# Side-chain changes in a minibinder against a DUF3892 protein

An arginine on a strand, with a lysine nearby, gave a positively charged edge to the site on the target, a DUF3892 domain-containing protein from Verrucomicrobiota. All structures and binding outcomes here were computed, not measured.

Target sequence: MARPVHRRTITFAQKAYSYDPHERIESIGGLNSDKSRWKLSQQAAISAIESGTDEFVVVTKERTERIVVVTYAGQKYLKTEHESKGSDSLLALPSS

Starting 64-residue binder: MSEMERLKEEFFRLLEEAERVDVPEPLREMLELYRDIVEDGEAESAEEVRIYKNYARYVLERAQ

Computed backbone of the complex, before any changes:
């Protein structure tokens, strides 16, 4: 029997502004529907997705985007499932 | 005026603006959750209120 996945809506992202622009997320966070706060590093969020314990989404004007793990040049990072890097709503989220 | 009070004022001002714009329901639900936290005195720090204010601004900018 499949275990339920905890779906979390991301409402802020801490960003790293280094020379590697396509991997700019340090951490993500938000508020669960019960008002509990959560915040995870990008690596912890990747691990949670890959272990199947959590699913993360970003709500946009057009739809709710699921967050996926992609591998490029040996590096894993987070992005929205359907958006290109140049218009990715995850990178558009406010930071604190 | 304290930083906390100033941030709350900015947040509520942005929420009032959001009520006049066609905001998709999932975004409106998130704003209402944050409104409840601030109105009920449940924000734990000025930093949290700043996060809520920044998200409200983000929603308004995207709705235009």

The binder's second helix lay across target Val59, Thr11 and Leu31, and its third reached target Phe12 and the loop around Pro94. Acidic binder residues faced target Lys35 and Arg37. Each variant was made from the incumbent, the best design so far.

(1) The variant changing leucine 33 to tyrosine, isoleucine 37 to glutamine and isoleucine 51 to leucine likely bound far more loosely than the starting design. Binder Leu33 and Ile37 had rested against target Leu31 and Lys35, and binder Ile51 against target Phe12 and Ser96. Added polarity or altered shape may have spoiled this packing, but no reliable complex emerged.

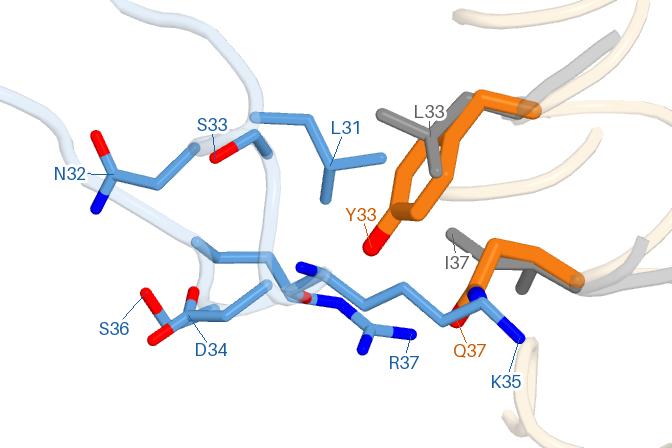
Leucine 33 to tyrosine and isoleucine 37 to glutamine are overlaid on the earlier pose (old side chains gray, new orange) near target Leu31 and Lys35 (blue). Throughout, dashed lines are the polar contacts of just the one model drawn; some don't hold up in repeat predictions, and the text doesn't count them.

(2) Changing methionine 30 to isoleucine and tyrosine 52 to phenylalanine was predicted to enhance binding greatly. Binder position 30 moved from target Thr9 and Thr11 to Val59, while position 52, which had only grazed target Arg37, settled against target Leu31. Both new contacts paired hydrophobic side chains, a plausible benefit, though neither change was isolated. Both were carried forward.

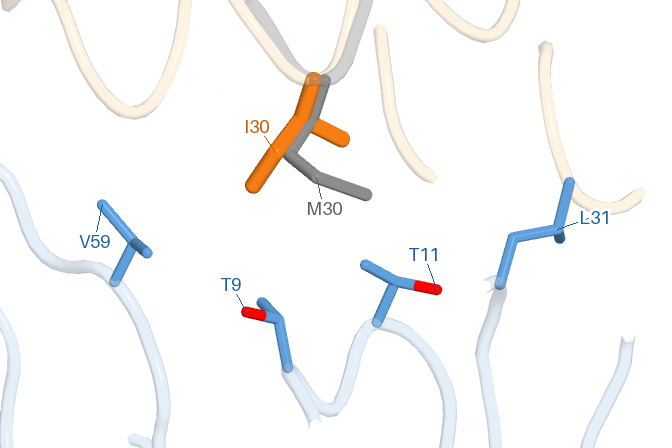
Methionine 30 to isoleucine is shown with target Thr9, Thr11, Leu31 and Val59.

(3) After changes of isoleucine 51 to tryptophan, tyrosine 55 to asparagine and glutamine 64 to phenylalanine, predicted affinity was far below the incumbent's. Binder Ile51 had met target Phe12 and Ser96, and binder Tyr55 had covered target Thr11 and Pro94, whereas position 64 was peripheral. Without a dependable pose, crowding at 51 and loss of the ring at 55 remained conjectures.

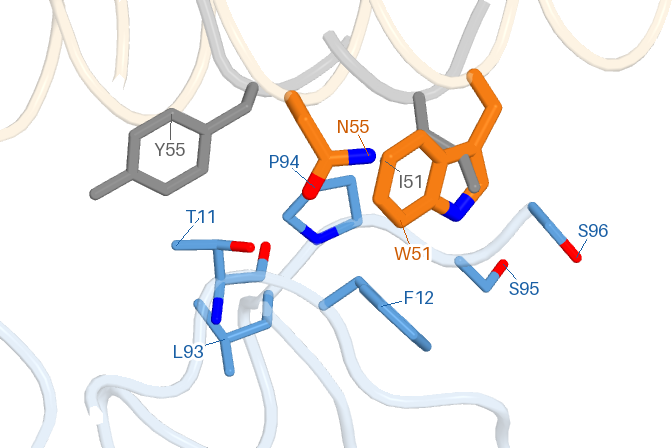
Isoleucine 51 to tryptophan and tyrosine 55 to asparagine are shown with target Thr11, Phe12 and Pro94.

(4) The modeled complex suggested that proline 26 to glutamate, leucine 27 to phenylalanine and glutamate 61 to arginine together tightened binding. Binder Glu26 lay against target Val59, which the proline had only brushed, and hydrogen-bonded to target Thr64. The larger binder Phe27 kept target Val59 and added Thr60, perhaps burying more surface. Position 61 made no lasting contact before or after. All three changes were kept.

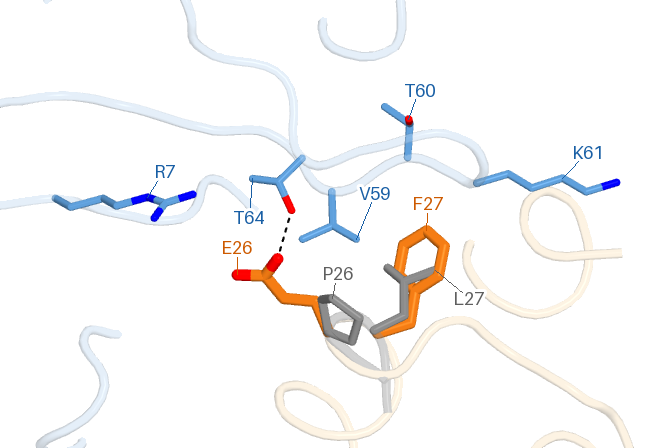
Leucine 27 to phenylalanine and proline 26 to glutamate appear beside target Val59, Thr60 and Thr64.

(5) Changing isoleucine 30 to serine, glutamate 48 to tyrosine and phenylalanine 52 to leucine likely made a much looser binder, which could not be placed reliably. In the incumbent, these positions had respectively touched target Thr11, formed a salt bridge with target Arg37 and covered target Leu31. Lost charge or reduced hydrophobic bulk could have been responsible.

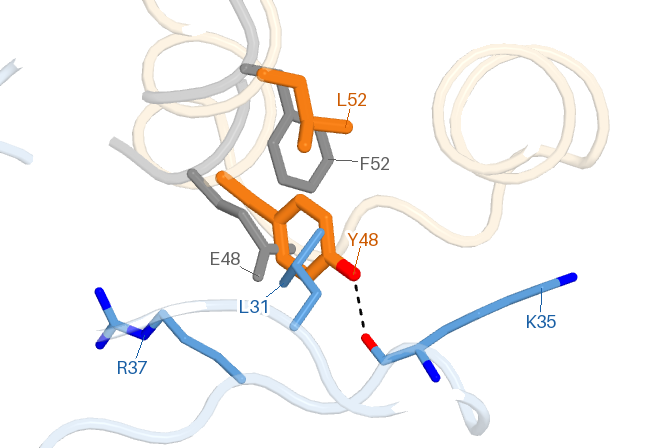
Glutamate 48 to tyrosine and phenylalanine 52 to leucine appear beside target Leu31, Lys35 and Arg37.

(6) The variant with glutamate 47 to serine, glutamate 48 to lysine and tyrosine 58 to aspartate probably bound far worse, and its pose was uncertain. Binder Glu47 had hardly touched the target. However, lysine replaced an acidic partner of target Arg37, and aspartate replaced a ring lying on target Ala92, Leu93 and Pro94, suggesting repulsion and lost nonpolar packing.

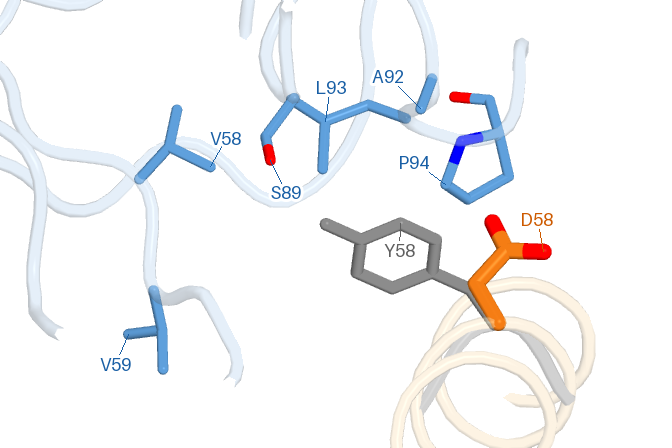
Tyrosine 58 to aspartate is overlaid on the earlier pose near target Ala92, Leu93 and Pro94.

(7) Changing isoleucine 37 to threonine likely left binding on par with the incumbent, which was retained. The side chain traded target Lys35 for Leu31, while binder Leu33 gained contacts with target Leu31 and Ser33. This repacking may have compensated for the smaller, more polar residue.

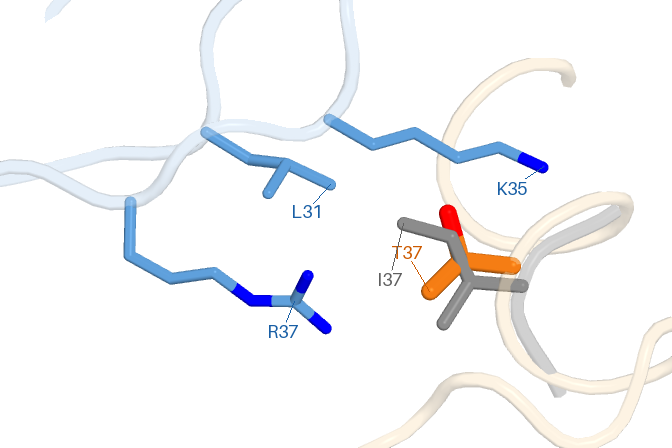
Isoleucine 37 to threonine is shown with target Leu31, Lys35 and Arg37.

(8) For asparagine 54 to isoleucine, the prediction was sharply reduced binding. This third-helix position left target Pro94 for Leu31, Ser33 and Lys35, and binder Ile51, Tyr58 and Arg62 lost contacts with target Phe12, Ala92 and Ser89, respectively. The hydrophobic side chain apparently encouraged a different, poorer docking arrangement.

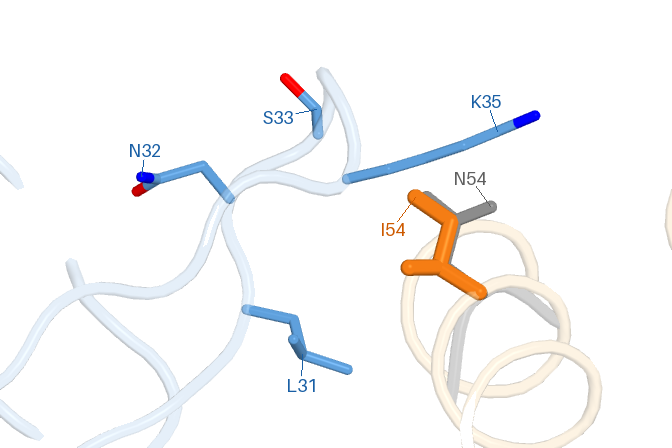
Asparagine 54 to isoleucine appears near target Leu31, Ser33 and Lys35, with the old binder overlaid on the new pose.

(9) With glutamate 42 to tyrosine and isoleucine 51 to asparagine, computed affinity was much lower, and no convincing pose was found. Binder Glu42 had formed a salt bridge with target Lys35 and a backbone hydrogen bond with target Arg37. Removing that charge, or offering target Phe12 a polar amide instead of isoleucine, could explain the decline.

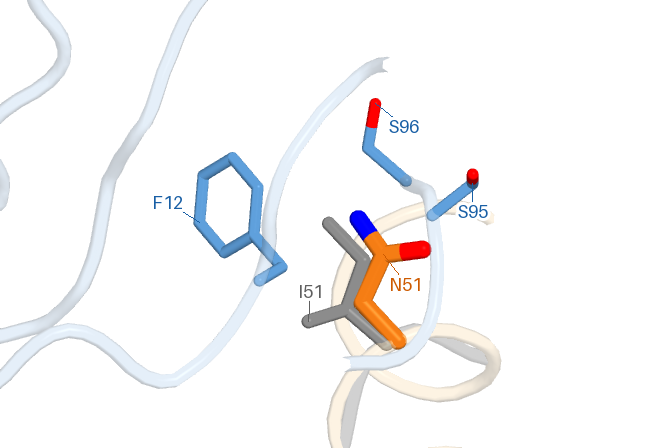
Isoleucine 51 to asparagine is overlaid on the earlier pose near target Phe12, Ser95 and Ser96.

(10) Modeling suggested that asparagine 54 to aspartate tightened binding, and this variant became the incumbent. Contact with target Pro94 persisted. Binder Arg50 and Tyr58 gained hydrogen bonds to the backbones of target Ser95 and Val59, respectively, and binder Arg62 gained a salt bridge with target Glu83. The carboxylate, one helical turn from binder Arg50, may have helped orient that arginine.

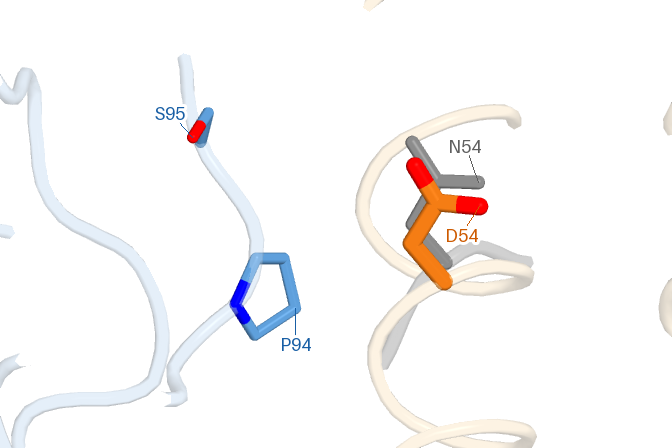
Asparagine 54 to aspartate is shown with target Pro94 and Ser95.

(11) Changing glutamate 26 to valine, tyrosine 34 to asparagine and aspartate 54 to methionine likely gave a far looser binder, with no trustworthy pose. Positions 26 and 54 had touched target Val59 and Pro94, respectively. Binder Tyr34 had hydrogen-bonded to target Thr11 while covering target Leu31, a span asparagine probably could not match, although any of the changes might have contributed.

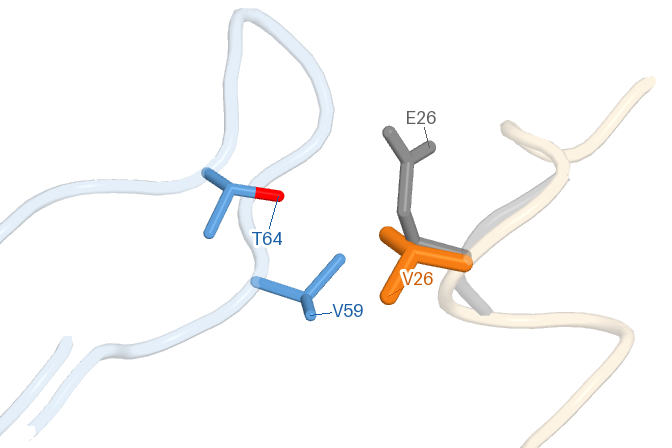
Glutamate 26 to valine is overlaid on the earlier pose near target Val59 and Thr64.

(12) The variant with leucine 33 to glycine and alanine 43 to aspartate probably bound much worse. Binder Asp43 formed a salt bridge with target Arg37, which alanine had scarcely reached. However, target Lys35 lost close packing with binder positions 33 and 37 and salt bridges with binder Asp40 and Glu42. Glycine may have removed support for that lysine or destabilized the second helix.

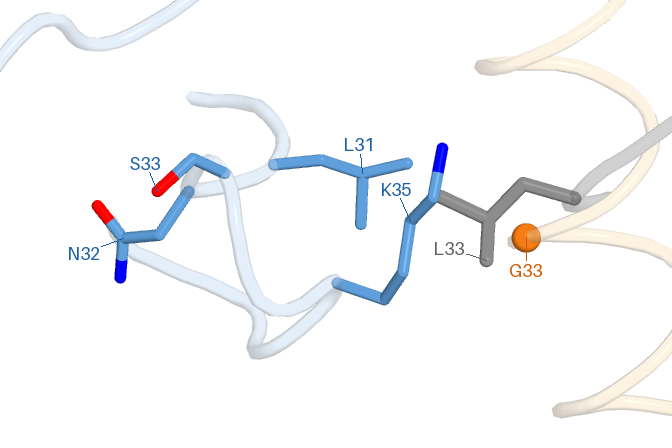
Leucine 33 to glycine appears beside target Leu31, Asn32, Ser33 and Lys35.

(13) Changing glutamate 42 to glutamine, glutamate 44 to tryptophan and tyrosine 58 to leucine likely left binding far looser, and the pose was unresolved. The binder's loop gave up charges that had paired with target Lys35 and Arg37. Binder Tyr58 had lain against target Ala92 and Leu93, and leucine presumably could not reproduce its hydrogen bond to the target's Val59 backbone.

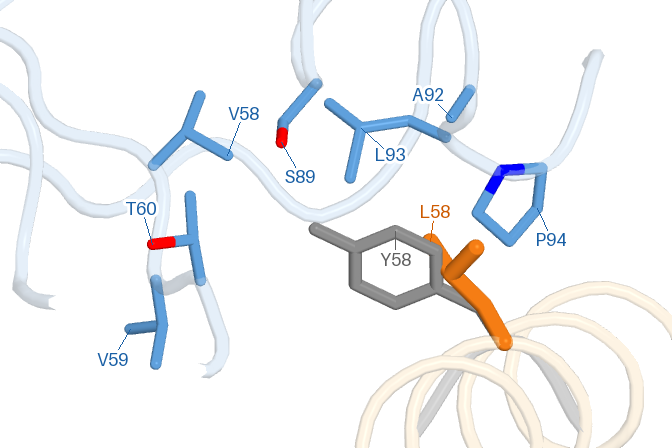
Tyrosine 58 to leucine is overlaid on the earlier pose near target Val59, Ala92 and Leu93.

(14) Phenylalanine 27 to glutamate with phenylalanine 52 to leucine was predicted to reduce binding greatly. The first ring had covered target Val59 and Thr60, and the second target Leu31. No reliable complex emerged, but a charge and a smaller side chain plausibly suited these largely nonpolar patches less well.

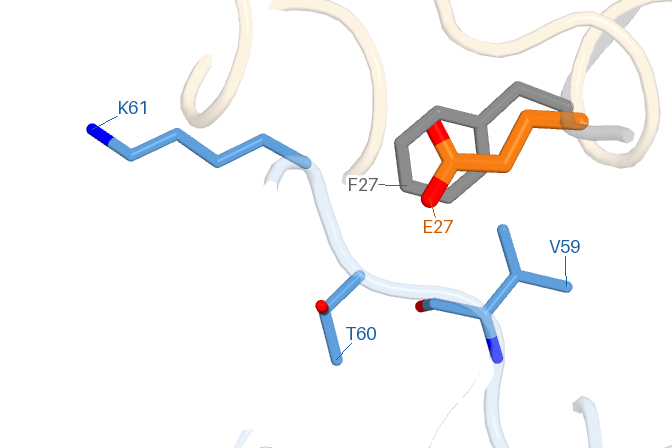
Phenylalanine 27 to glutamate is overlaid on the earlier pose near target Val59, Thr60 and Lys61.

(15) With proline 24 to serine and aspartate 54 to asparagine, expected affinity was lower than the incumbent's. Binder Pro24 had leaned on target Lys61, whereas serine only skimmed target Val59. Binder Asn54 still touched target Pro94, but the bonds from binder Arg50 to target Ser95 and binder Asp40 to target Lys35 disappeared. This fitted the proposed role of aspartate, although the serine may also have mattered.

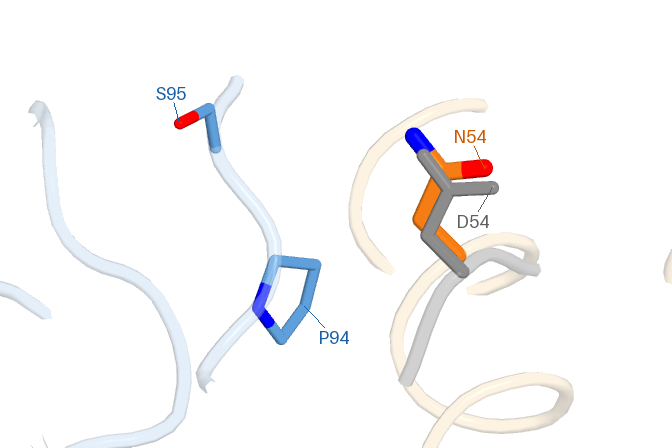
Aspartate 54 to asparagine is shown with target Pro94 and Ser95.

(16) The modeled complex suggested that glutamate 44 to aspartate left binding about unchanged, so the incumbent stood. The shorter loop residue lost its packing against target Arg37 but kept the salt bridge, implying that charge mattered more than length. Binder Arg62 lost its pairing with target Glu83 at no evident cost.

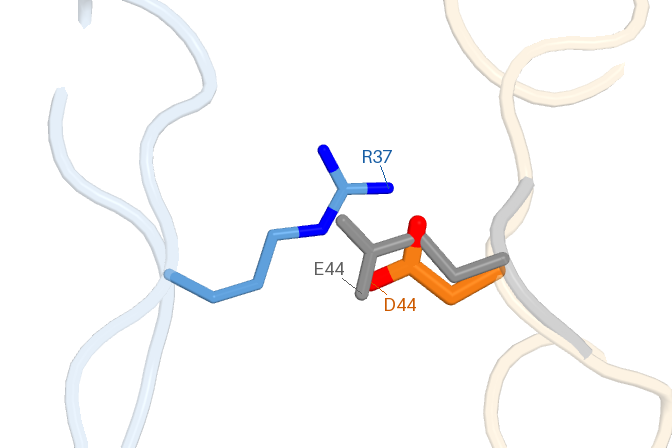
Glutamate 44 to aspartate appears beside target Arg37.

The best design combined the changes of variants 2, 4 and 10 and was predicted to bind far better than the starting design, with a confidently modeled interface.

Final sequence: MSEMERLKEEFFRLLEEAERVDVPEEFREILELYRDIVEDGEAESAEEVRIFKDYARYVLRRAQ

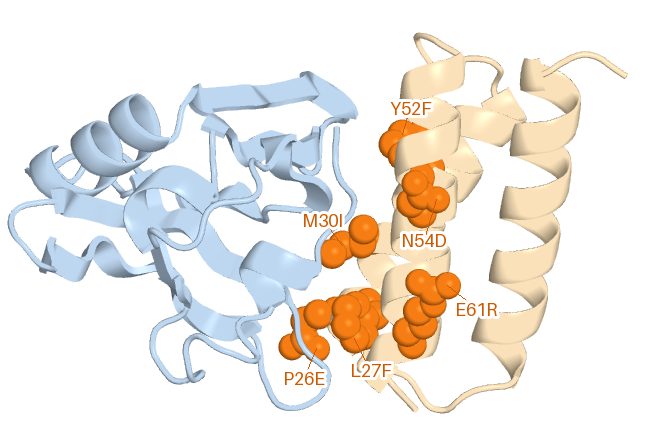
The final complex shows the target in pale blue and the binder in pale orange, with side chains that differ from the start as orange spheres.

Overall, the predictions favored a hydrophobic and aromatic binder face: Phe27 on target Val59 and Thr60; Ile30, Tyr34 and Tyr55 around target Thr11; Phe52 on target Leu31; Ile51 on target Phe12; and Tyr58 on target Ala92 and Leu93. They also favored binder acids at 40 and 42 for target Lys35, supported by binder Leu33, and at 44 and 48 for target Arg37. These preferences rested mostly on contacts and grouped changes. Single changes favored aspartate at binder position 54 and tolerated threonine at 37 and aspartate at 44. The predictions disfavored isoleucine at 54, along with combinations that removed interface rings, replaced Leu33 or Ile51 on the binder, or neutralized or reversed its acidic edge.